A phenylalanine on a strand, flanked by glutamates, marks the middle of this site on a predicted Fe-Mo cluster-binding protein of the NifX family from Eubacteriales. On one side is a loop carrying an aspartate, and on the other a helix rich in lysines and hydrophobic residues.

Target: MANDIYRVAVASSDGIVVNSHFGRAGKFYIYQISEEEELKLIEERKVVPVCEGGNHNDEKLNENLNRLKDCDFILASRIGDGAAFAASKKGIEGFEIPGIIEESILQLLKYIKLKKLFE

Starting design, an 80-residue minibinder: SFVRIFRRAEKRVLAEHPSAPMLLFQIQEEVIERLRADPGASPEELLREVGERRAGDDPRLRRAFADFYRLYREEARAAQ

All structures and outcomes here are model predictions, and none has been tested experimentally.

The binder mainly uses helix 2. Its Pro18 and Ser19 sit by target Asp81, its Pro21 and Met22 cover target Phe95, and its Phe25 and Glu29 face the target helix. Throughout, residues numbered 78 or higher are the target's, and lower ones are the binder's.

## Variant 1: P21N

The way I see it, P21N is a large predicted gain for binding. Proline only rests against target Phe95. Asparagine keeps that contact, reaches Tyr111, and hydrogen-bonds to Glu93 and the Gly94 backbone. Satisfying these polar strand groups probably outweighs Met22 losing touch with Gln107. This becomes the running best.

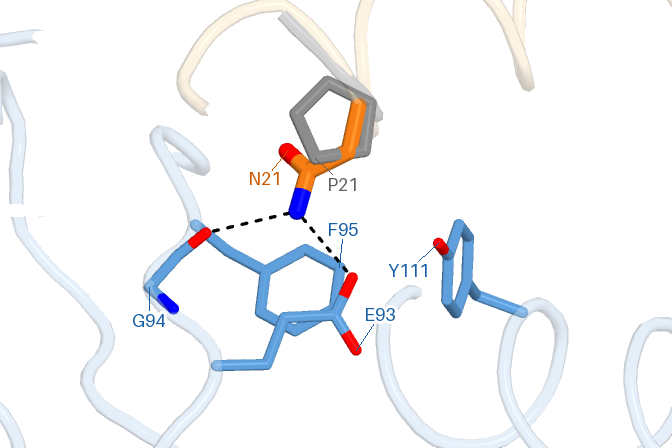
P21N, with the old side chain gray, the new one orange, and target Glu93, Gly94, Phe95 and Tyr111 blue. These views use one predicted model apiece and draw its polar contacts as dashes; some don't hold up in repeat predictions, and the text doesn't count them.

## Variant 2: R7L

R7L likely leaves the binder neither tighter nor looser than the running best, as modelled. In helix 1, Arg7 lies against target Phe118 and hydrogen-bonds to its backbone. Leucine keeps only the packing, so that bond looks dispensable. The substitution is not kept.

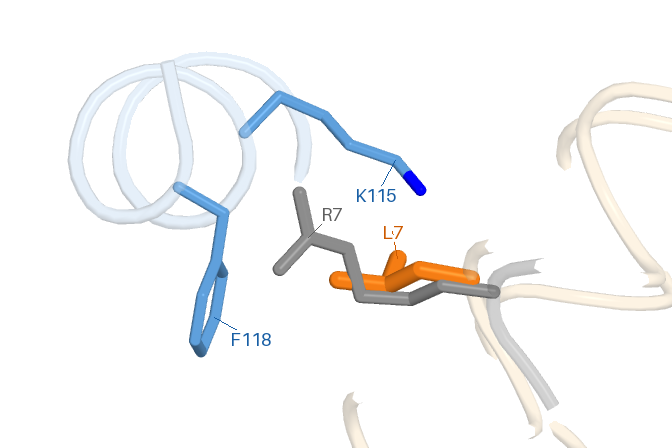
R7L beside target Lys115 and Phe118.

## Variant 3: E10Y+F25R+D58K+R60K

With the running best as the baseline, E10Y+F25R+D58K+R60K sharply lowers predicted affinity. No reliable complex emerges, so only the old contacts offer clues. Glu10 pairs with target Lys115, Arg60 pairs with Glu96, and Phe25 lies across Lys110, Tyr111 and Leu114. Adding positive charge near target Lys110 and Arg78 may compound the loss of the ring.

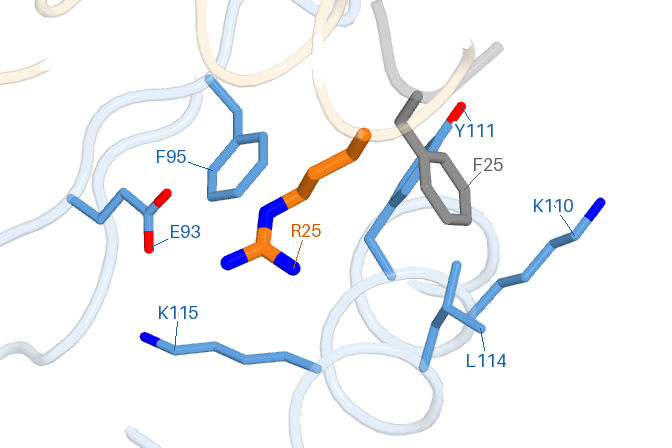
F25R with target residues including Lys110, Tyr111 and Leu114.

## Variant 4: E10Y+N21H

The computed binding outlook for E10Y+N21H is strongly negative, and the binder's placement is uncertain. Tyrosine cannot replace the salt bridge to target Lys115, and histidine may fit the strand less well than asparagine. Either could be responsible.

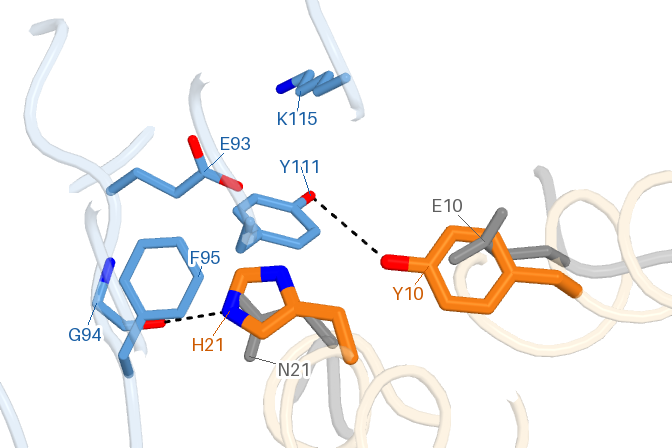
N21H and E10Y with target Glu93, Gly94, Phe95, Tyr111 and Lys115.

## Variant 5: F25E

With F25E, the binder is expected to bind far less tightly. It no longer docks convincingly, and here a single substitution is responsible. Phe25 covers target Tyr111, Leu114 and the Lys110 side chain. My reading is that this patch wants nonpolar cover, however inviting its lysines look for an acid.

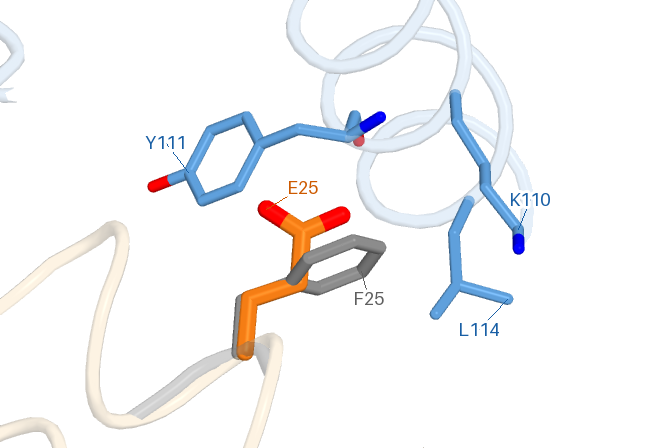
F25E laid onto the earlier design's pose, with target Lys110, Tyr111 and Leu114.

## Variant 6: E10M+S19G

I read E10M+S19G as a large predicted loss for binding. Met10 gives up the salt bridge to target Lys115 and only grazes Tyr111. Gly19 retains its backbone hydrogen bond to Asp81, but loses serine's side-chain bond there and its contact with Ile79. Glycine may also loosen the start of helix 2.

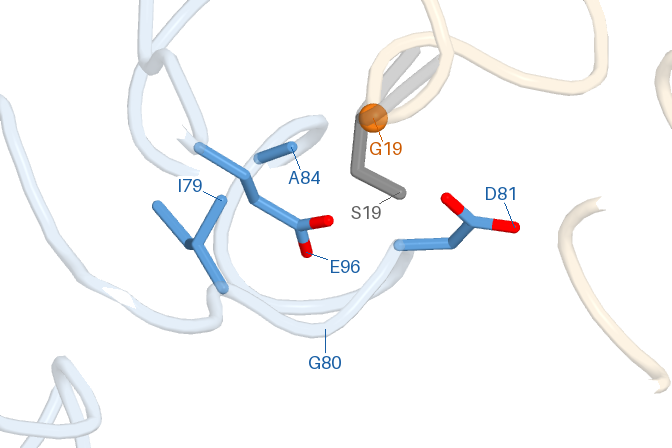
S19G with target Ile79, Gly80, Asp81, Ala84 and Glu96.

## Variant 7: S19K+L61V

S19K+L61V is predicted to make a looser binder than the running best. Lys19 forms salt bridges with target Asp81 and Glu96 and bonds to the Ile79 backbone, while Val61 in helix 4 makes no lasting contact. However, serine's hydrogen bonds to Asp81 go, and Arg7 trades Phe118 for Glu119. Extra salt bridges apparently do not guarantee a better fit.

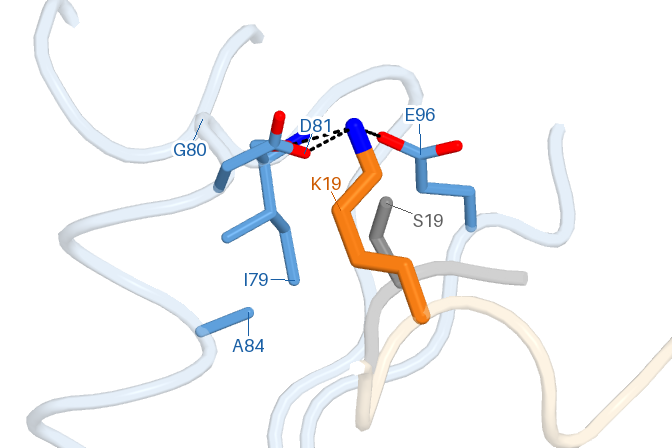
S19K with target Ile79, Gly80, Asp81, Ala84 and Glu96.

## Variant 8: H17F+S19G+N21D+F25W

Against the running best, H17F+S19G+N21D+F25W greatly lowers modelled affinity. There is no dependable pose to inspect. Aspartate lacks asparagine's side-chain hydrogen-bond donor and would put negative charge beside target Glu93, though the missing Ser19 hydroxyl or the bulkier Trp25 could also hurt.

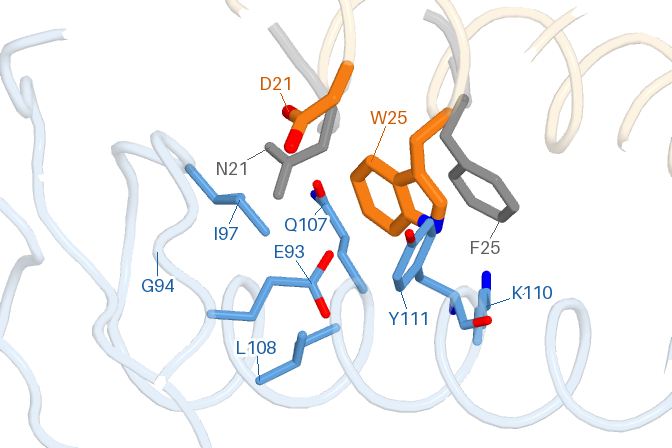
F25W and N21D with target residues including Glu93, Gly94, Lys110 and Tyr111.

## Variant 9: N21P+M22Y+E29L+L61A

For N21P+M22Y+E29L+L61A, the predicted binding outlook is strongly negative. Proline forfeits the hydrogen bonds to target Glu93 and Gly94. Tyr22 touches Ile97 and Gln107 but leaves Phe95 and Tyr111, and Leu29 drops the Lys110 salt bridge. Ser19 also loses its backbone bond to Asp81, so both strand and loop seem less well held.

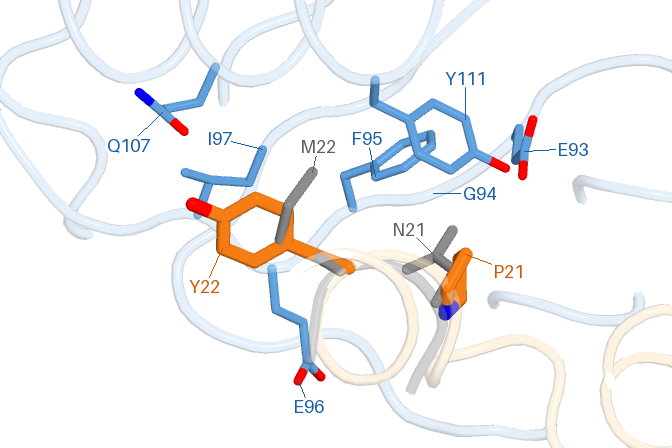
M22Y and N21P with target Glu93 through Ile97, Gln107 and Tyr111.

## Variant 10: R7F+P18A+F25G+D58T

With R7F+P18A+F25G+D58T, expected binding is much weaker. Ala18 bonds to target Asp81 through its backbone but loses proline's contact with Phe85. Gly25 hardly reaches the target helix, and Phe7 and Thr58 find no regular partner. I suspect the missing Phe25 ring most, given F25E, but it is not isolated here.

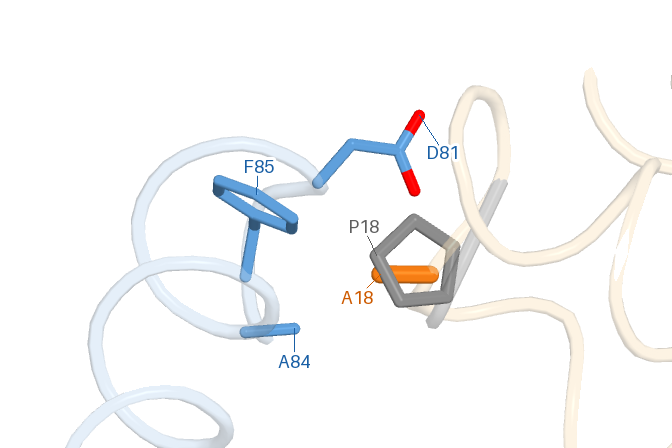
P18A with target Asp81, Ala84 and Phe85.

## Variant 11: E16K+H17F+N21P+M22F

To my eye, E16K+H17F+N21P+M22F is a large loss for predicted binding, with no well-defined complex. Glu16 and His17 only brush target Asp81 in the running best, whereas Asn21 and Met22 engage the strand. Undoing P21N is a plausible cause.

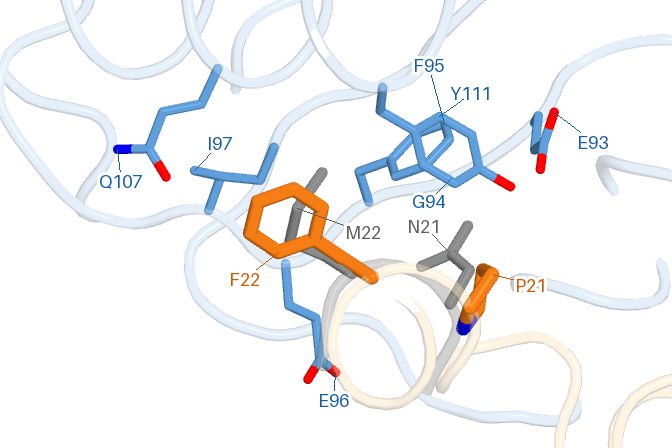
M22F and N21P with target Glu93 through Ile97, Gln107 and Tyr111.

## Variant 12: M22F+E29L

M22F+E29L likely makes a tighter binder than the running best, by prediction. Phe22 keeps methionine's contacts with target Phe95, Ile97 and Tyr111 and adds Gln107. Leu29 exchanges the Lys110 salt bridge for packing against Leu114 and Phe118, while Asn21 slips off Tyr111. Broader hydrophobic cover probably explains the gain, though neither substitution can take sole credit. Both carry forward in the new running best.

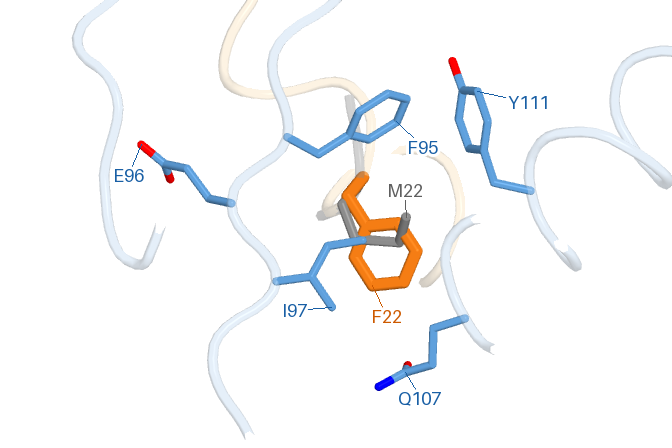
M22F with target Phe95, Glu96, Ile97, Gln107 and Tyr111.

## Variant 13: S19N+N21R+F22N+R60A

From this baseline, S19N+N21R+F22N+R60A lowers computed affinity steeply, and the binder cannot be placed reliably. The variant replaces the small hydrogen-bonding partners of target Asp81 and Glu93, the ring over Phe95 and the charge paired with Glu96. Their separate costs cannot be told apart.

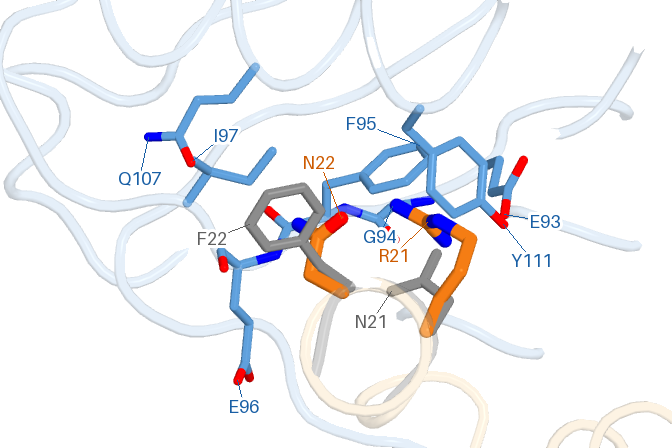
N21R and F22N laid onto the earlier design's pose, with target residues including Glu93, Phe95 and Ile97.

## Variant 14: R7L

On the current running best, the modelled binding outlook for R7L is likely neutral. Leucine swaps the hydrogen bond to the target Phe118 backbone for nonpolar contact with that residue, and Phe22 loses Tyr111. The running best is unchanged.

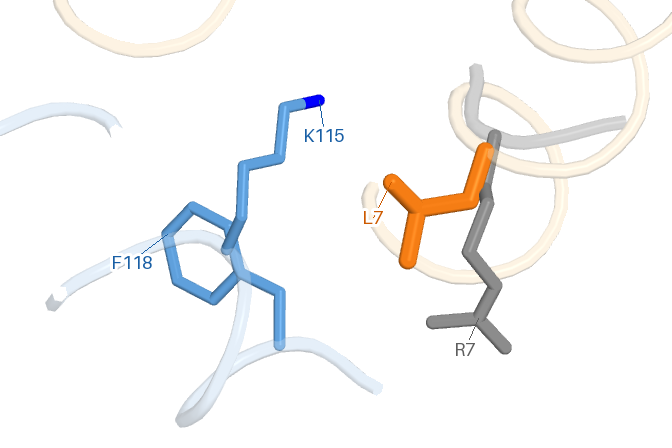
R7L with target Lys115 and Phe118.

## Variant 15: P18S+N21Y+Q28I+R60M

With P18S+N21Y+Q28I+R60M, the binder is expected to bind much less tightly, and its docking is unresolved. Tyrosine may be too large for asparagine's place on the strand. The other substitutions alter residues that touch target Phe85 and Phe118 and remove the charge facing Glu96.

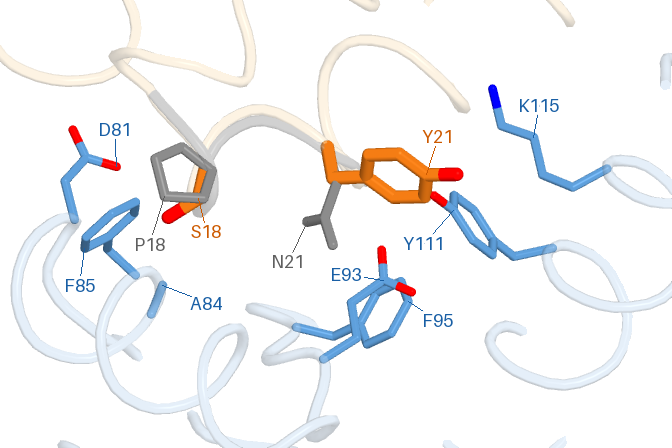
N21Y and P18S laid onto the earlier design's pose, with target residues including Asp81, Phe85, Glu93 and Phe95.

## Variant 16: R7L+A15R+L23F+L61G

The way I see it, R7L+A15R+L23F+L61G is a predicted gain for binding. Leu7 rests on target Phe118, Arg15 just skims Phe85, and Phe23 and Gly61 make no consistent target contact. These contacts do not explain the result, especially as R7L alone is neutral. The effect may be indirect, since Ser19 now hydrogen-bonds to the backbone of Ile79, Gly80 and Asp81. All four substitutions enter the running best.

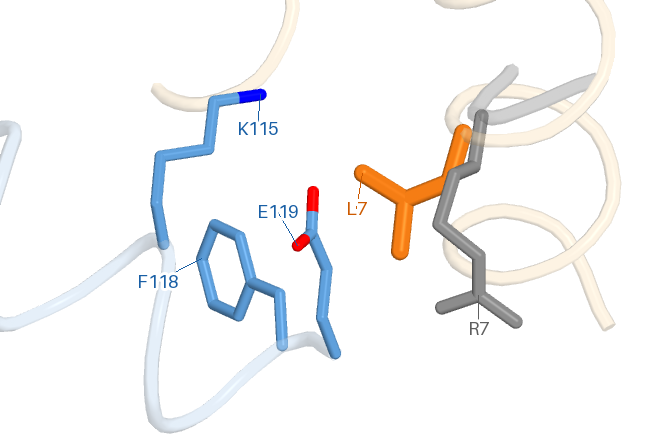
R7L with target Lys115, Phe118 and Glu119.

## Variant 17: F25Y+L29A+I32R+R60S

F25Y+L29A+I32R+R60S is modelled as a looser binder than the running best. Tyr25 preserves phenylalanine's contacts and Arg32 stays peripheral. Ala29, though, no longer reaches target Leu114 and Phe118, and Ser60 loses Glu96 and Ile79. Ser19 also gives up its bonds to the loop backbone. The two shortened side chains look the likelier cause.

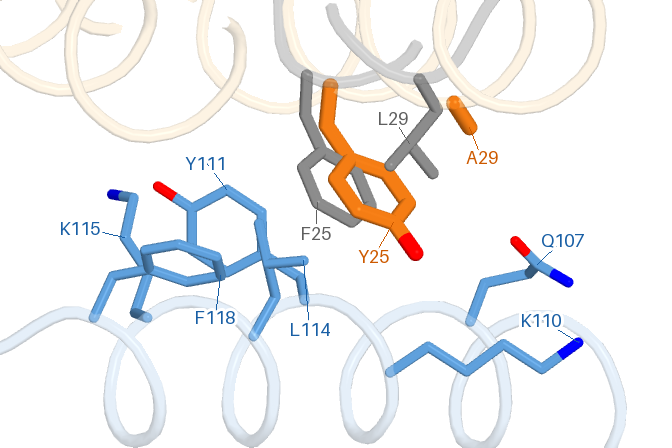
F25Y and L29A with target residues including Lys110, Tyr111, Leu114 and Phe118.

## Variant 18: R15A+S19A+F25I+D58F

Relative to the running best, R15A+S19A+F25I+D58F greatly lowers predicted affinity, leaving no trustworthy pose. Arg15 and Asp58 are marginal contacts. I would look first at Ala19, which has no hydroxyl for the target's Asp81 loop, and at Ile25, which may cover the target helix less well than a ring.

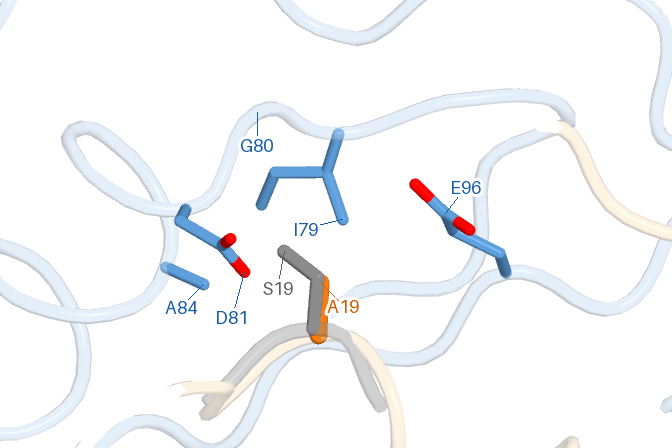
S19A with target Ile79, Gly80, Asp81, Ala84 and Glu96.

## Variant 19: L7R+H17F+N21P+Q28K

The computed binding outlook for L7R+H17F+N21P+Q28K is strongly negative, with no clear binding mode. Proline again removes the amide that bonds to the strand. Gln28 hydrogen-bonds to target Lys115 in the running best, so a lysine there could add repulsion.

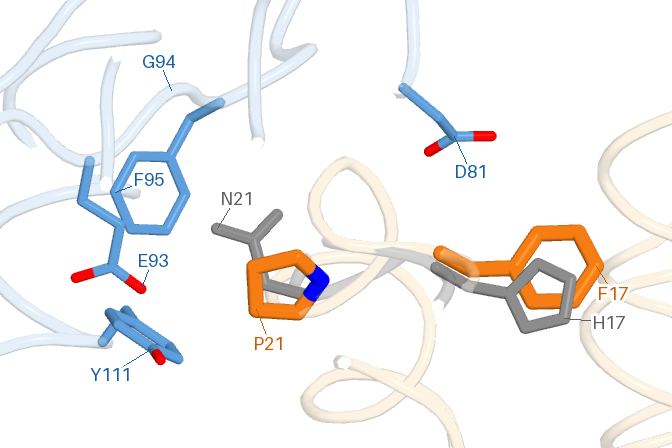
N21P and H17F with target Asp81, Glu93, Gly94, Phe95 and Tyr111.

## What this target wants

The overall best is variant 16, which carries R7L+A15R+P21N+M22F+L23F+E29L+L61G. Its interface is confidently modelled, and it is predicted to bind far better than the starting design.

Final sequence: SFVRIFLRAEKRVLREHPSANFFLFQIQLEVIERLRADPGASPEELLREVGERRAGDDPRGRRAFADFYRLYREEARAAQ

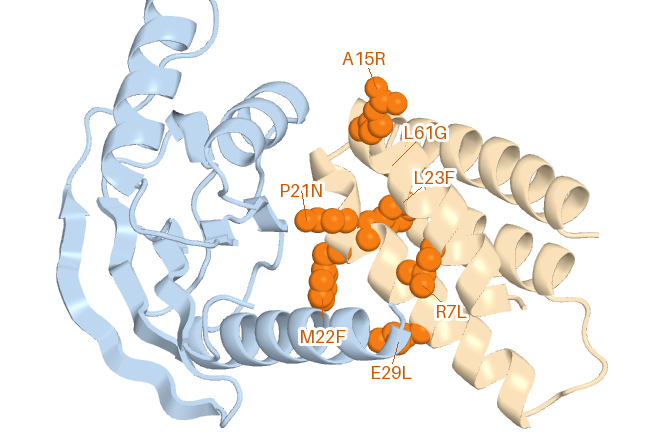
The whole final complex, with the target pale blue, the binder pale orange and side chains that differ from the start as orange spheres.

The predictions favor a helix 2 that offers compact polar side chains to the target's loop and strand, followed by hydrophobic ones. The firmest evidence, from single substitutions, supports Asn21 for hydrogen bonding to target Glu93 and Gly94, and Phe25 for covering Lys110, Tyr111 and Leu114.

Combined variants suggest Ser19 at the target's Asp81 loop, Pro18 against Phe85, Phe22 over Phe95 and Ile97, and Leu29 against Leu114 and Phe118. At the edges, the best design keeps Glu10 paired with target Lys115 and Arg60 with Glu96, although neither is tested alone. Binder position 7 accepts arginine or leucine.

The predictions disfavor proline at binder position 21 and glutamate at 25. Less directly, they argue against bulky or charged residues at 21, losing the ring at 25, and replacing Ser19, even with a residue that adds salt bridges.